# Mutating a minibinder against orotate phosphoribosyltransferase

The target is orotate phosphoribosyltransferase: MTQDPLPPHPSSRGAGPGDGAAHPDRDRLLELVVDLAVVHGRVTLSSGQEADWYIDMRRLTLHHEGAPLVGRVMRQLTGDLRYDVVGGLTLGADPVATAMLHAAAAGEGFLDACVVRKAGKAHGLQRRIEGPDVAGRAVLVVEDVSTTGSSPLTAVEALREAGAEPVAVAVVVDRGGRAAVEEAGLEYRAAFTLADLGLQ

The starting minibinder is: MENEKEENEEEREFVLQVFRESLEEFEDLAEFLEIVIKKKEKAPDNSDESKKLKKRIKNLRRQLEAQFKEIVHLAKELLKMEQ

Backbone model:
Amino acid sequence: MTQDPLPPHPSSRGAGPGDGAAHPDRDRLLELVVDLAVVHGRVTLSSGQEADWYIDMRRLTLHHEGAPLVGRVMRQLTGDLRYDVVGGLTLGADPVATAMLHAAAAGEGFLDACVVRKAGKAHGLQRRIEGPDVAGRAVLVVEDVSTTGSSPLTAVEALREAGAEPVAVAVVVDRGGRAAVEEAGLEYRAAFTLADLGLQ
Amino acid sequence: MENEKEENEEEREFVLQVFRESLEEFEDLAEFLEIVIKKKEKAPDNSDESKKLKKRIKNLRRQLEAQFKEIVHLAKELLKMEQ
């Protein structure tokens, strides 16, 4: 009996389109990200380059049409991964995790969400991780947008300290950080890249 | 004119949001740098782990320095817009 060979890993991930399969939900979510989260303007940066946009993902992830789509798209993006909990560093991750929780509730599986607090905001008896107990559980770490990977990796470390097992990082919009996450030994997935948004 | 006043306010708001985004990125980098420093302190001296963590600290410090320069630059742009 022989095992089938694993498919080749793409060598240029993060530079091209996002990781998800084509789907009408993904197409509609892309439109909403562009229409709601991308804000245009102009400022000269310290490098001398012009920045003519920023991304405020909460305009999309807290939107009545955007939130359900985020949940479905992010569940589709991670459908082959096994995890019992979804969460990340507050605040950007919280609507994403909650949307995924609700999308899972429509199916046969159970999914809990968690919220990882920032270290400077945990004081006294406040818990670093909010929600159902994560100890011994597989956790998908999520973000609304990633720039350097520092936010999801901070969440990874906090979850490991709580006895959880982070299995991957999944972001709605990738602005960077794939290399840092992969160097830390975690799979990285993104629904959209800047190229997908027409910003590169 | 009234339109020029509104355009100036919109430009300032855009720069302010880019500035706030830059502050958040700095905070995230700083917190993760602290985590990596603590891990390195616990790693065996001259281990492969210690060497990898040292490289991560160096990269994070460079990113923090770049982000700090951006914050200072954007603060100056905001001050010009107040005049």
């Amino acid at each position: 009996m022989t095992q089938d060979p694993l498919p080749p890993h793409p060598s240029s991930r993060g530079a091209g389109p996002g990781d998800g399969a084509a789907h009408p939900d993904r197409d509609r979510l892309l439109e909403l990200v562009v229409d709601l989260a991308v804000v245009h303007g102009r400022v000269t940066l310290s490098s001398g380059q012009e920045a003519d946009w920023y991304i405020d993902m909460r305009r999309l992830t807290l939107h009545h049409e955007g939130a359900p789509l985020v949940g479905r798209v992010m569940r589709q993006l991670t459908g082959d991964l096994r995890y019992d909990v979804v969460g990340g560093l507050t605040l950007g991750a919280d609507p994403v995790a909650t949307a995924m929780l609700h999308a899972a509730a429509a199916g046969e599986g159970f999914l809990d969400a968690c919220v990882v607090r920032k270290a400077g905001k945990a004081h006294g008896l406040q818990r670093r991780i909010e929600g159902p107990d994560v100890a011994g559980r597989a956790v998908l770490v999520v973000e609304d947008v990633s720039t350097t990977g520092s936010s999801p990796l901070t969440a990874v470390e906090a979850l490991r300290e709580a006895g959880a097992e982070p299995v991957a990082v999944a972001v709605v919009v990738d602005r960077g950080g794939r290399a840092a996450v992969e160097e830390a030994g975690l799979e990285y997935r993104a629904a959209f890249t800047l190229a997908d948004l027409g910003l590169q | 004119m009234e339109n020029e006043k509104e355009e100036n306010e919109e430009e300032r708001e855009f720069v302010l949001q880019v500035f706030r985004e830059s502050l958040e990125e700095f905070e995230d980098l700083a917190e993760f740098l602290e985590i990596v420093i603590k891990k390195k302190e616990k790693a065996p001296d001259n281990s492969d782990e210690s060497k990898k963590l040292k490289k991560r600290i160096k990269n994070l410090r460079r990113q923090l320095e770049a982000q700090f320069k951006e914050i200072v630059h954007l603060a100056k742009e905001l001050l010009k817009m107040e005049q």

All structures and outcomes here are computed rather than measured, with the effect of each sequence change inferred from a prediction of the interface.

## Step 1: E31L/F32Y

With E31L/F32Y, both in the binder's first helix, the design ranks higher than the start. E31 forms a salt bridge with target R128, hydrogen-bonds to the backbone of A119 and rests against T154. Leucine gives these up and lies against target K118, whose long aliphatic stem can suit a nonpolar neighbor. Y32 keeps the phenylalanine's place on target S150 and L153. Elsewhere, binder R56 loses its hydrogen bond to the backbone of target A180.

Charged groups pay to shed water at an interface, so leucine may be the more economical fit, although either mutation could be responsible. Both carry forward into the running best.

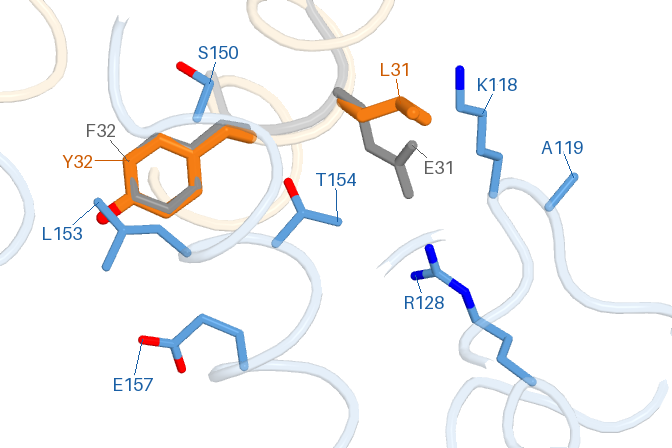
E31L and F32Y near target K118, A119, R128, S150 and L153, with old side chains in gray, new ones in orange and target residues in blue. Dashes in these pictures mark polar contacts in a single prediction; a bond that most other predictions lack is treated as absent in the text.

## Step 2: E11K/D28H/N46G

E11K/D28H/N46G leaves the ranking about where it was. Binder positions 11, in the first helix, and 46, in the loop, have no lasting contact with the target before or after. At position 28, aspartate's salt bridge with target K118 gives way to histidine packing against S151. This may be an even trade, and the running best is unchanged.

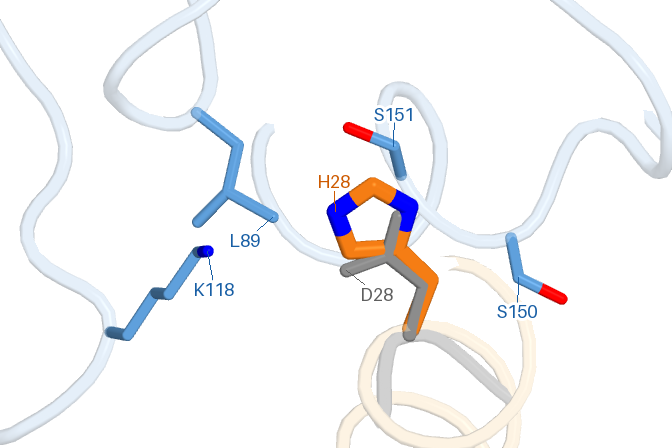
D28H with target L89, K118, S150 and S151.

## Step 3: E24I/L31K/L74A

The combination E24I/L31K/L74A is expected to reduce affinity sharply. I24 cannot keep glutamate's salt bridge with target R58 and only grazes K118. K31 merely brushes target K118 and T154, and in the second helix A74 loses leucine's faint contact with target V43. Binder V18 also leaves V43, and E21 loses its salt bridge with target R175.

Replacing leucine with a positive charge beside the target's own lysine is a plausible cause, but the three mutations cannot be separated. None is kept.

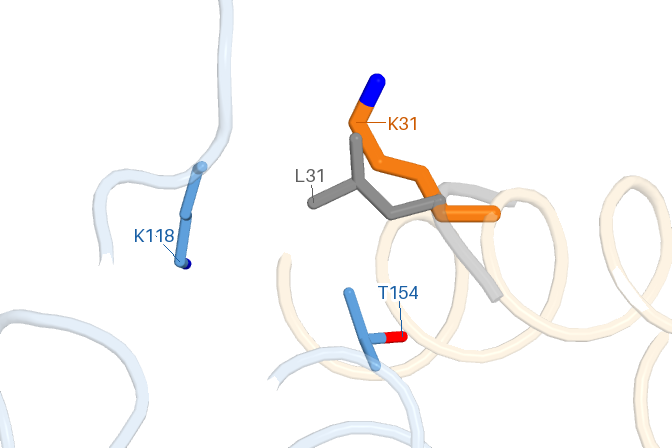
L31K with target K118 and T154.

## Step 4: E24K/K39L

No clear change in affinity is predicted for E24K/K39L. Reversing the charge at binder position 24 removes the salt bridge with target R58, so losing that pair is unlikely to explain step 3 by itself. Binder K39 pairs with target E157 but also lies near the positive R160. Leucine still packs against E157 while dropping both the attraction and the repulsion, which may cancel. The running best stays.

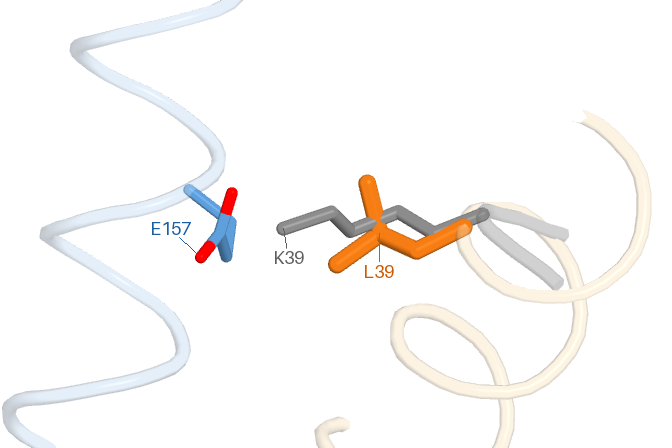
K39L beside target E157.

## Step 5: F14T/L31E/K39R

F14T/L31E/K39R ranks lower than the running best. Binder F14, in the first helix, nestles against target residues V39 to V43 and D52 to Y54. The much smaller threonine reaches only G41 and Y54. E31 regains its links to target A119 and R128, and R39 keeps the salt bridge with E157. As in step 3, the V18 contact with target V43 and the E21 pairing with R175 disappear.

Removing so much aromatic surface probably hurts, though the loss of L31 may contribute too. The mutations are dropped.

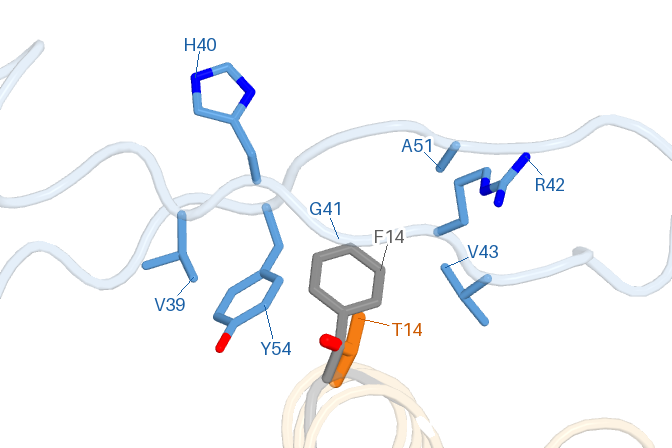
F14T with target V39, H40, G41, R42, V43, A51 and Y54.

## Step 6: L29Y/Y32K

After L29Y/Y32K, the design ranks far lower. In the running best, binder L29 sits against target T148 and Y32 covers S150 and L153. The mutant cannot be placed on the target with confidence, so its contacts offer no explanation. Tyrosine may be too bulky at position 29, or a charged lysine may be a poor substitute for a ring beside nonpolar L153. Neither mutation is kept.

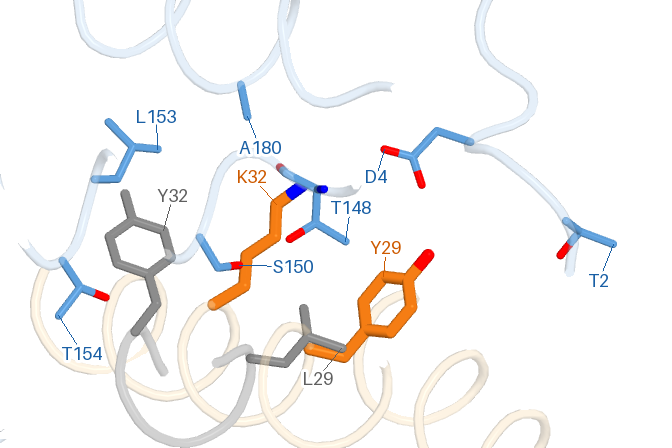
L29Y and Y32K, with target residues including T148, S150, L153 and T154.

## Step 7: E27Q/L31N/E77D

E27Q/L31N/E77D is expected to reduce affinity. Binder E27 forms a salt bridge with target K118 while L31 packs against the same lysine, and neither neutral amide keeps a steady hold on the target. In the second helix, E77 only skims target T44, whereas D77 packs against L45 and S46 and hydrogen-bonds to S46, including its backbone.

Other contacts shift too. Binder E11, H73 and L74 pick up target V43, S47 and L45 respectively, while F14 loses R42, V43 and D52. The new contacts apparently fail to offset the losses around K118 and F14, and the running best stands.

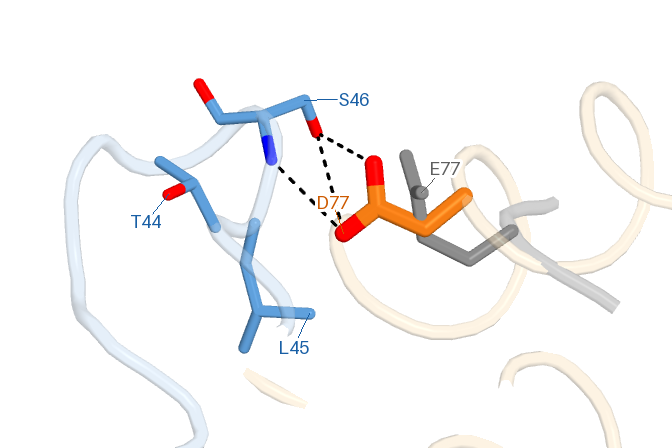
E77D with target T44, L45 and S46.

## Step 8: V15I/E21D

The V15I/E21D design ranks about level with the running best. Isoleucine at binder position 15 packs against target V43 just as valine does. Shortening E21 to aspartate breaks the salt bridge with target R175 and leaves only glancing contact with Y54 and I55. That salt bridge therefore looks dispensable, and neither mutation is adopted.

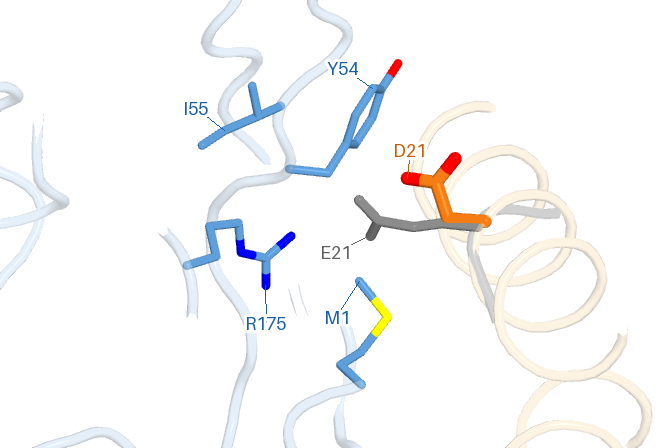
E21D with target Y54, I55 and R175.

## Step 9: Q17G/E21N/D28H

Together, Q17G/E21N/D28H are expected to enhance affinity. All three lie in the first helix. G17 gives up most of glutamine's packing against target Y54. N21 exchanges the R175 salt bridge for a hydrogen bond to the backbone of target I55, in a strand. H28 again leaves target K118 for S151.

Asparagine is about the size of the aspartate in step 8, but its amide can donate hydrogen bonds as well as accept them, which may suit a strand's backbone. D28H brought no clear gain in its step 2 combination, hinting that positions 17 or 21 matter here, though no variant isolates them. All three mutations join the running best.

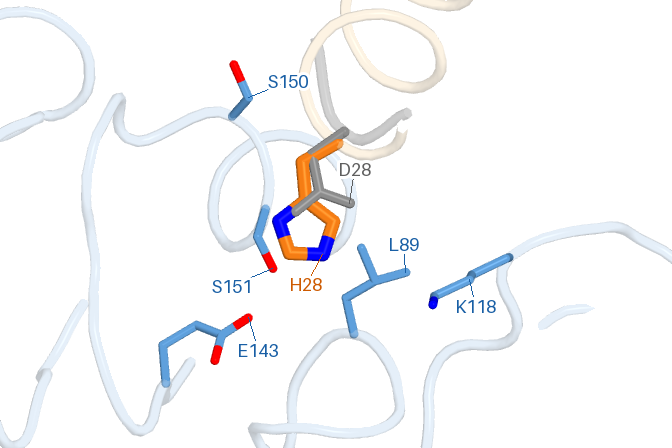
D28H with target L89, K118, E143, S150 and S151.

## Step 10: I37Q/E49I/R62A

I37Q/E49I/R62A makes no appreciable difference to the ranking. Binder position 37 is in the first helix, and 49 and 62 are in the second. None engages the target steadily with either side chain, which probably explains why such large changes in polarity and charge pass unnoticed. They are not carried forward.

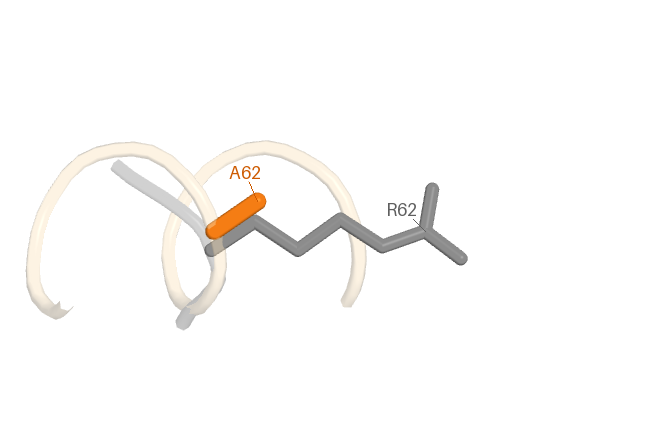
R62A, with no target residue close enough to be drawn.

## Step 11: F14Y/E24M

For F14Y/E24M, the ranking is lower. Y14 keeps the phenylalanine's packing partners and adds hydrogen bonds to the backbone of target A51 and W53. M24 loses the salt bridge with target R58 and hardly touches that residue.

The contacts do not readily explain the result. Because step 4 tolerates losing the R58 pair, suspicion falls on the tyrosine, whose hydroxyl may cost more to bury than its hydrogen bonds repay. An effect of methionine cannot be excluded. The running best keeps F14 and E24.

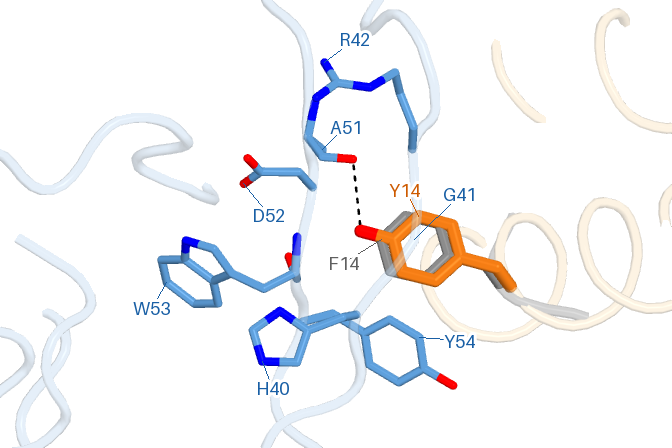
F14Y with target H40, G41, R42, A51, D52, W53 and Y54.

## Step 12: D45K/K55R

Predicted affinity is essentially unchanged by D45K/K55R. The charge reversal in the binder's loop and the conservative swap in its second helix neither make nor break a steady contact with the target. The running best remains as it is.

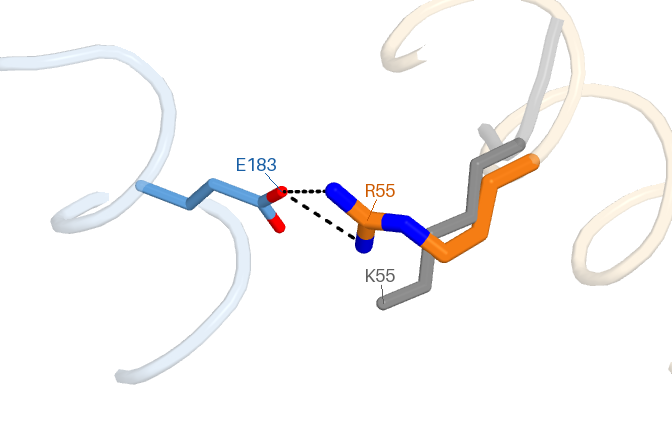
K55R with target E183.

## Step 13: R62A/M81L

With R62A/M81L, the ranking again holds steady. Both positions are in the binder's second helix, and neither the old nor the new side chains settle against the target. As in step 10, R62 appears expendable, but the mutations offer no gain and are left out.

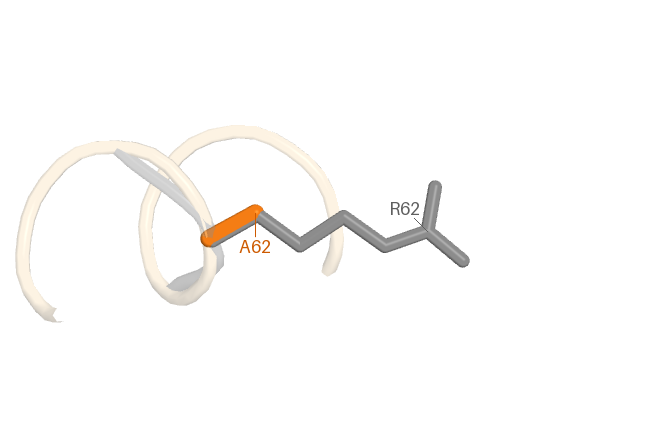
R62A, shown without target residues because none lies near enough.

## Step 14: L31E/L74T

L31E/L74T ranks lower. Binder E31 once more hydrogen-bonds to the backbone of target A119, pairs with R128 and touches T154, in place of leucine's packing against K118. T74 loses the slight contact with target V43, while binder Q63 gains one with T148.

Every design that replaces L31, whether with lysine, glutamate or asparagine, ranks lower. Each carries other mutations, and position 74 could matter here, but the pattern suggests that nonpolar packing serves this spot better than polar bonds. Both leucines stay.

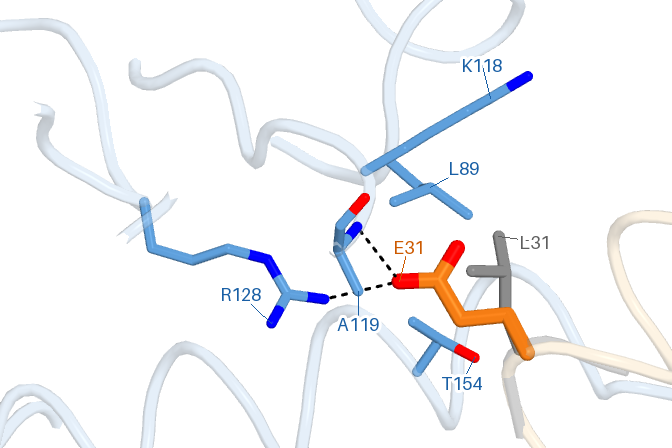
L31E with target L89, K118, A119, R128 and T154.

## Step 15: V15T/L29N/D48E

V15T/L29N/D48E is expected to leave affinity much the same. T15, shaped like valine, still packs against target V43. N29 replaces leucine's packing against target T148 with hydrogen bonds to T148 and S150, while binder E25 loses its own hydrogen bond to T148 and gains contact with T147. Binder F14 adds target A51, and position 48 in the second helix stays out of contact.

The target's hydroxyl-rich patch seems to accept either leucine or a small polar residue at position 29. The running best is unchanged.

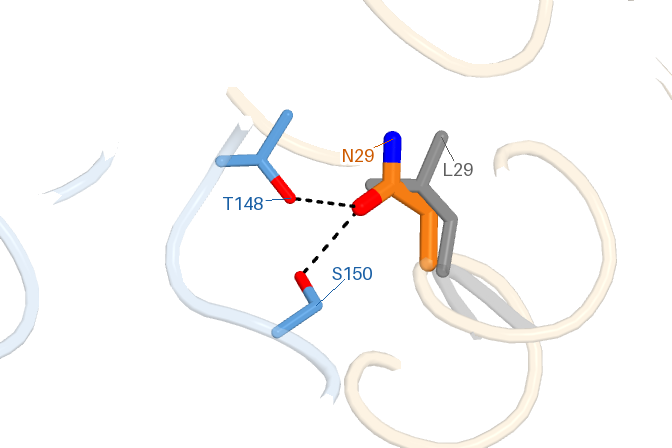
L29N with target T148 and S150.

## The resulting design

The best design overall combines E31L/F32Y from step 1 with Q17G/E21N/D28H from step 9. It ranks higher than the start, and its interface is predicted with confidence.

Its sequence is: MENEKEENEEEREFVLGVFRNSLEEFEHLALYLEIVIKKKEKAPDNSDESKKLKKRIKNLRRQLEAQFKEIVHLAKELLKMEQ

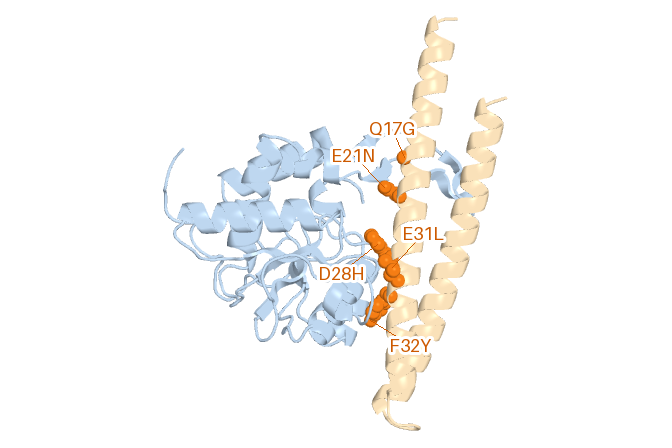
The whole final complex, with the target in pale blue, the binder in pale orange and side chains that differ from the start as orange spheres.

## What this target wants from a binder

The predictions favor a first helix that carries most of the interface. Phenylalanine suits binder position 14, against target V39 to V43 and D52 to Y54, with V18 and a branched residue at 15 packing on V43. Further along, they favor leucine at 31 and glutamate at 27 beside target K118, an aromatic ring at 32 over S150 and L153, and leucine or asparagine at 29 by T148. G17, N21 and H28 are favored as a set, with N21 bonding to the backbone of target I55. Binder I35 against target T154 and E157, and E70 and H73 along T44 to S46, also form part of the modelled interface but are untested.

The predictions argue against threonine or tyrosine at 14, polar or charged residues at 31, and the L29Y/Y32K pair, although these lessons all come from combined mutations. The salt bridges made by binder positions 21, 24, 28 and 39 appear replaceable, and mutations away from the interface bring no clear predicted gain. Preserving well-matched packing appears to matter more here than adding polar contacts.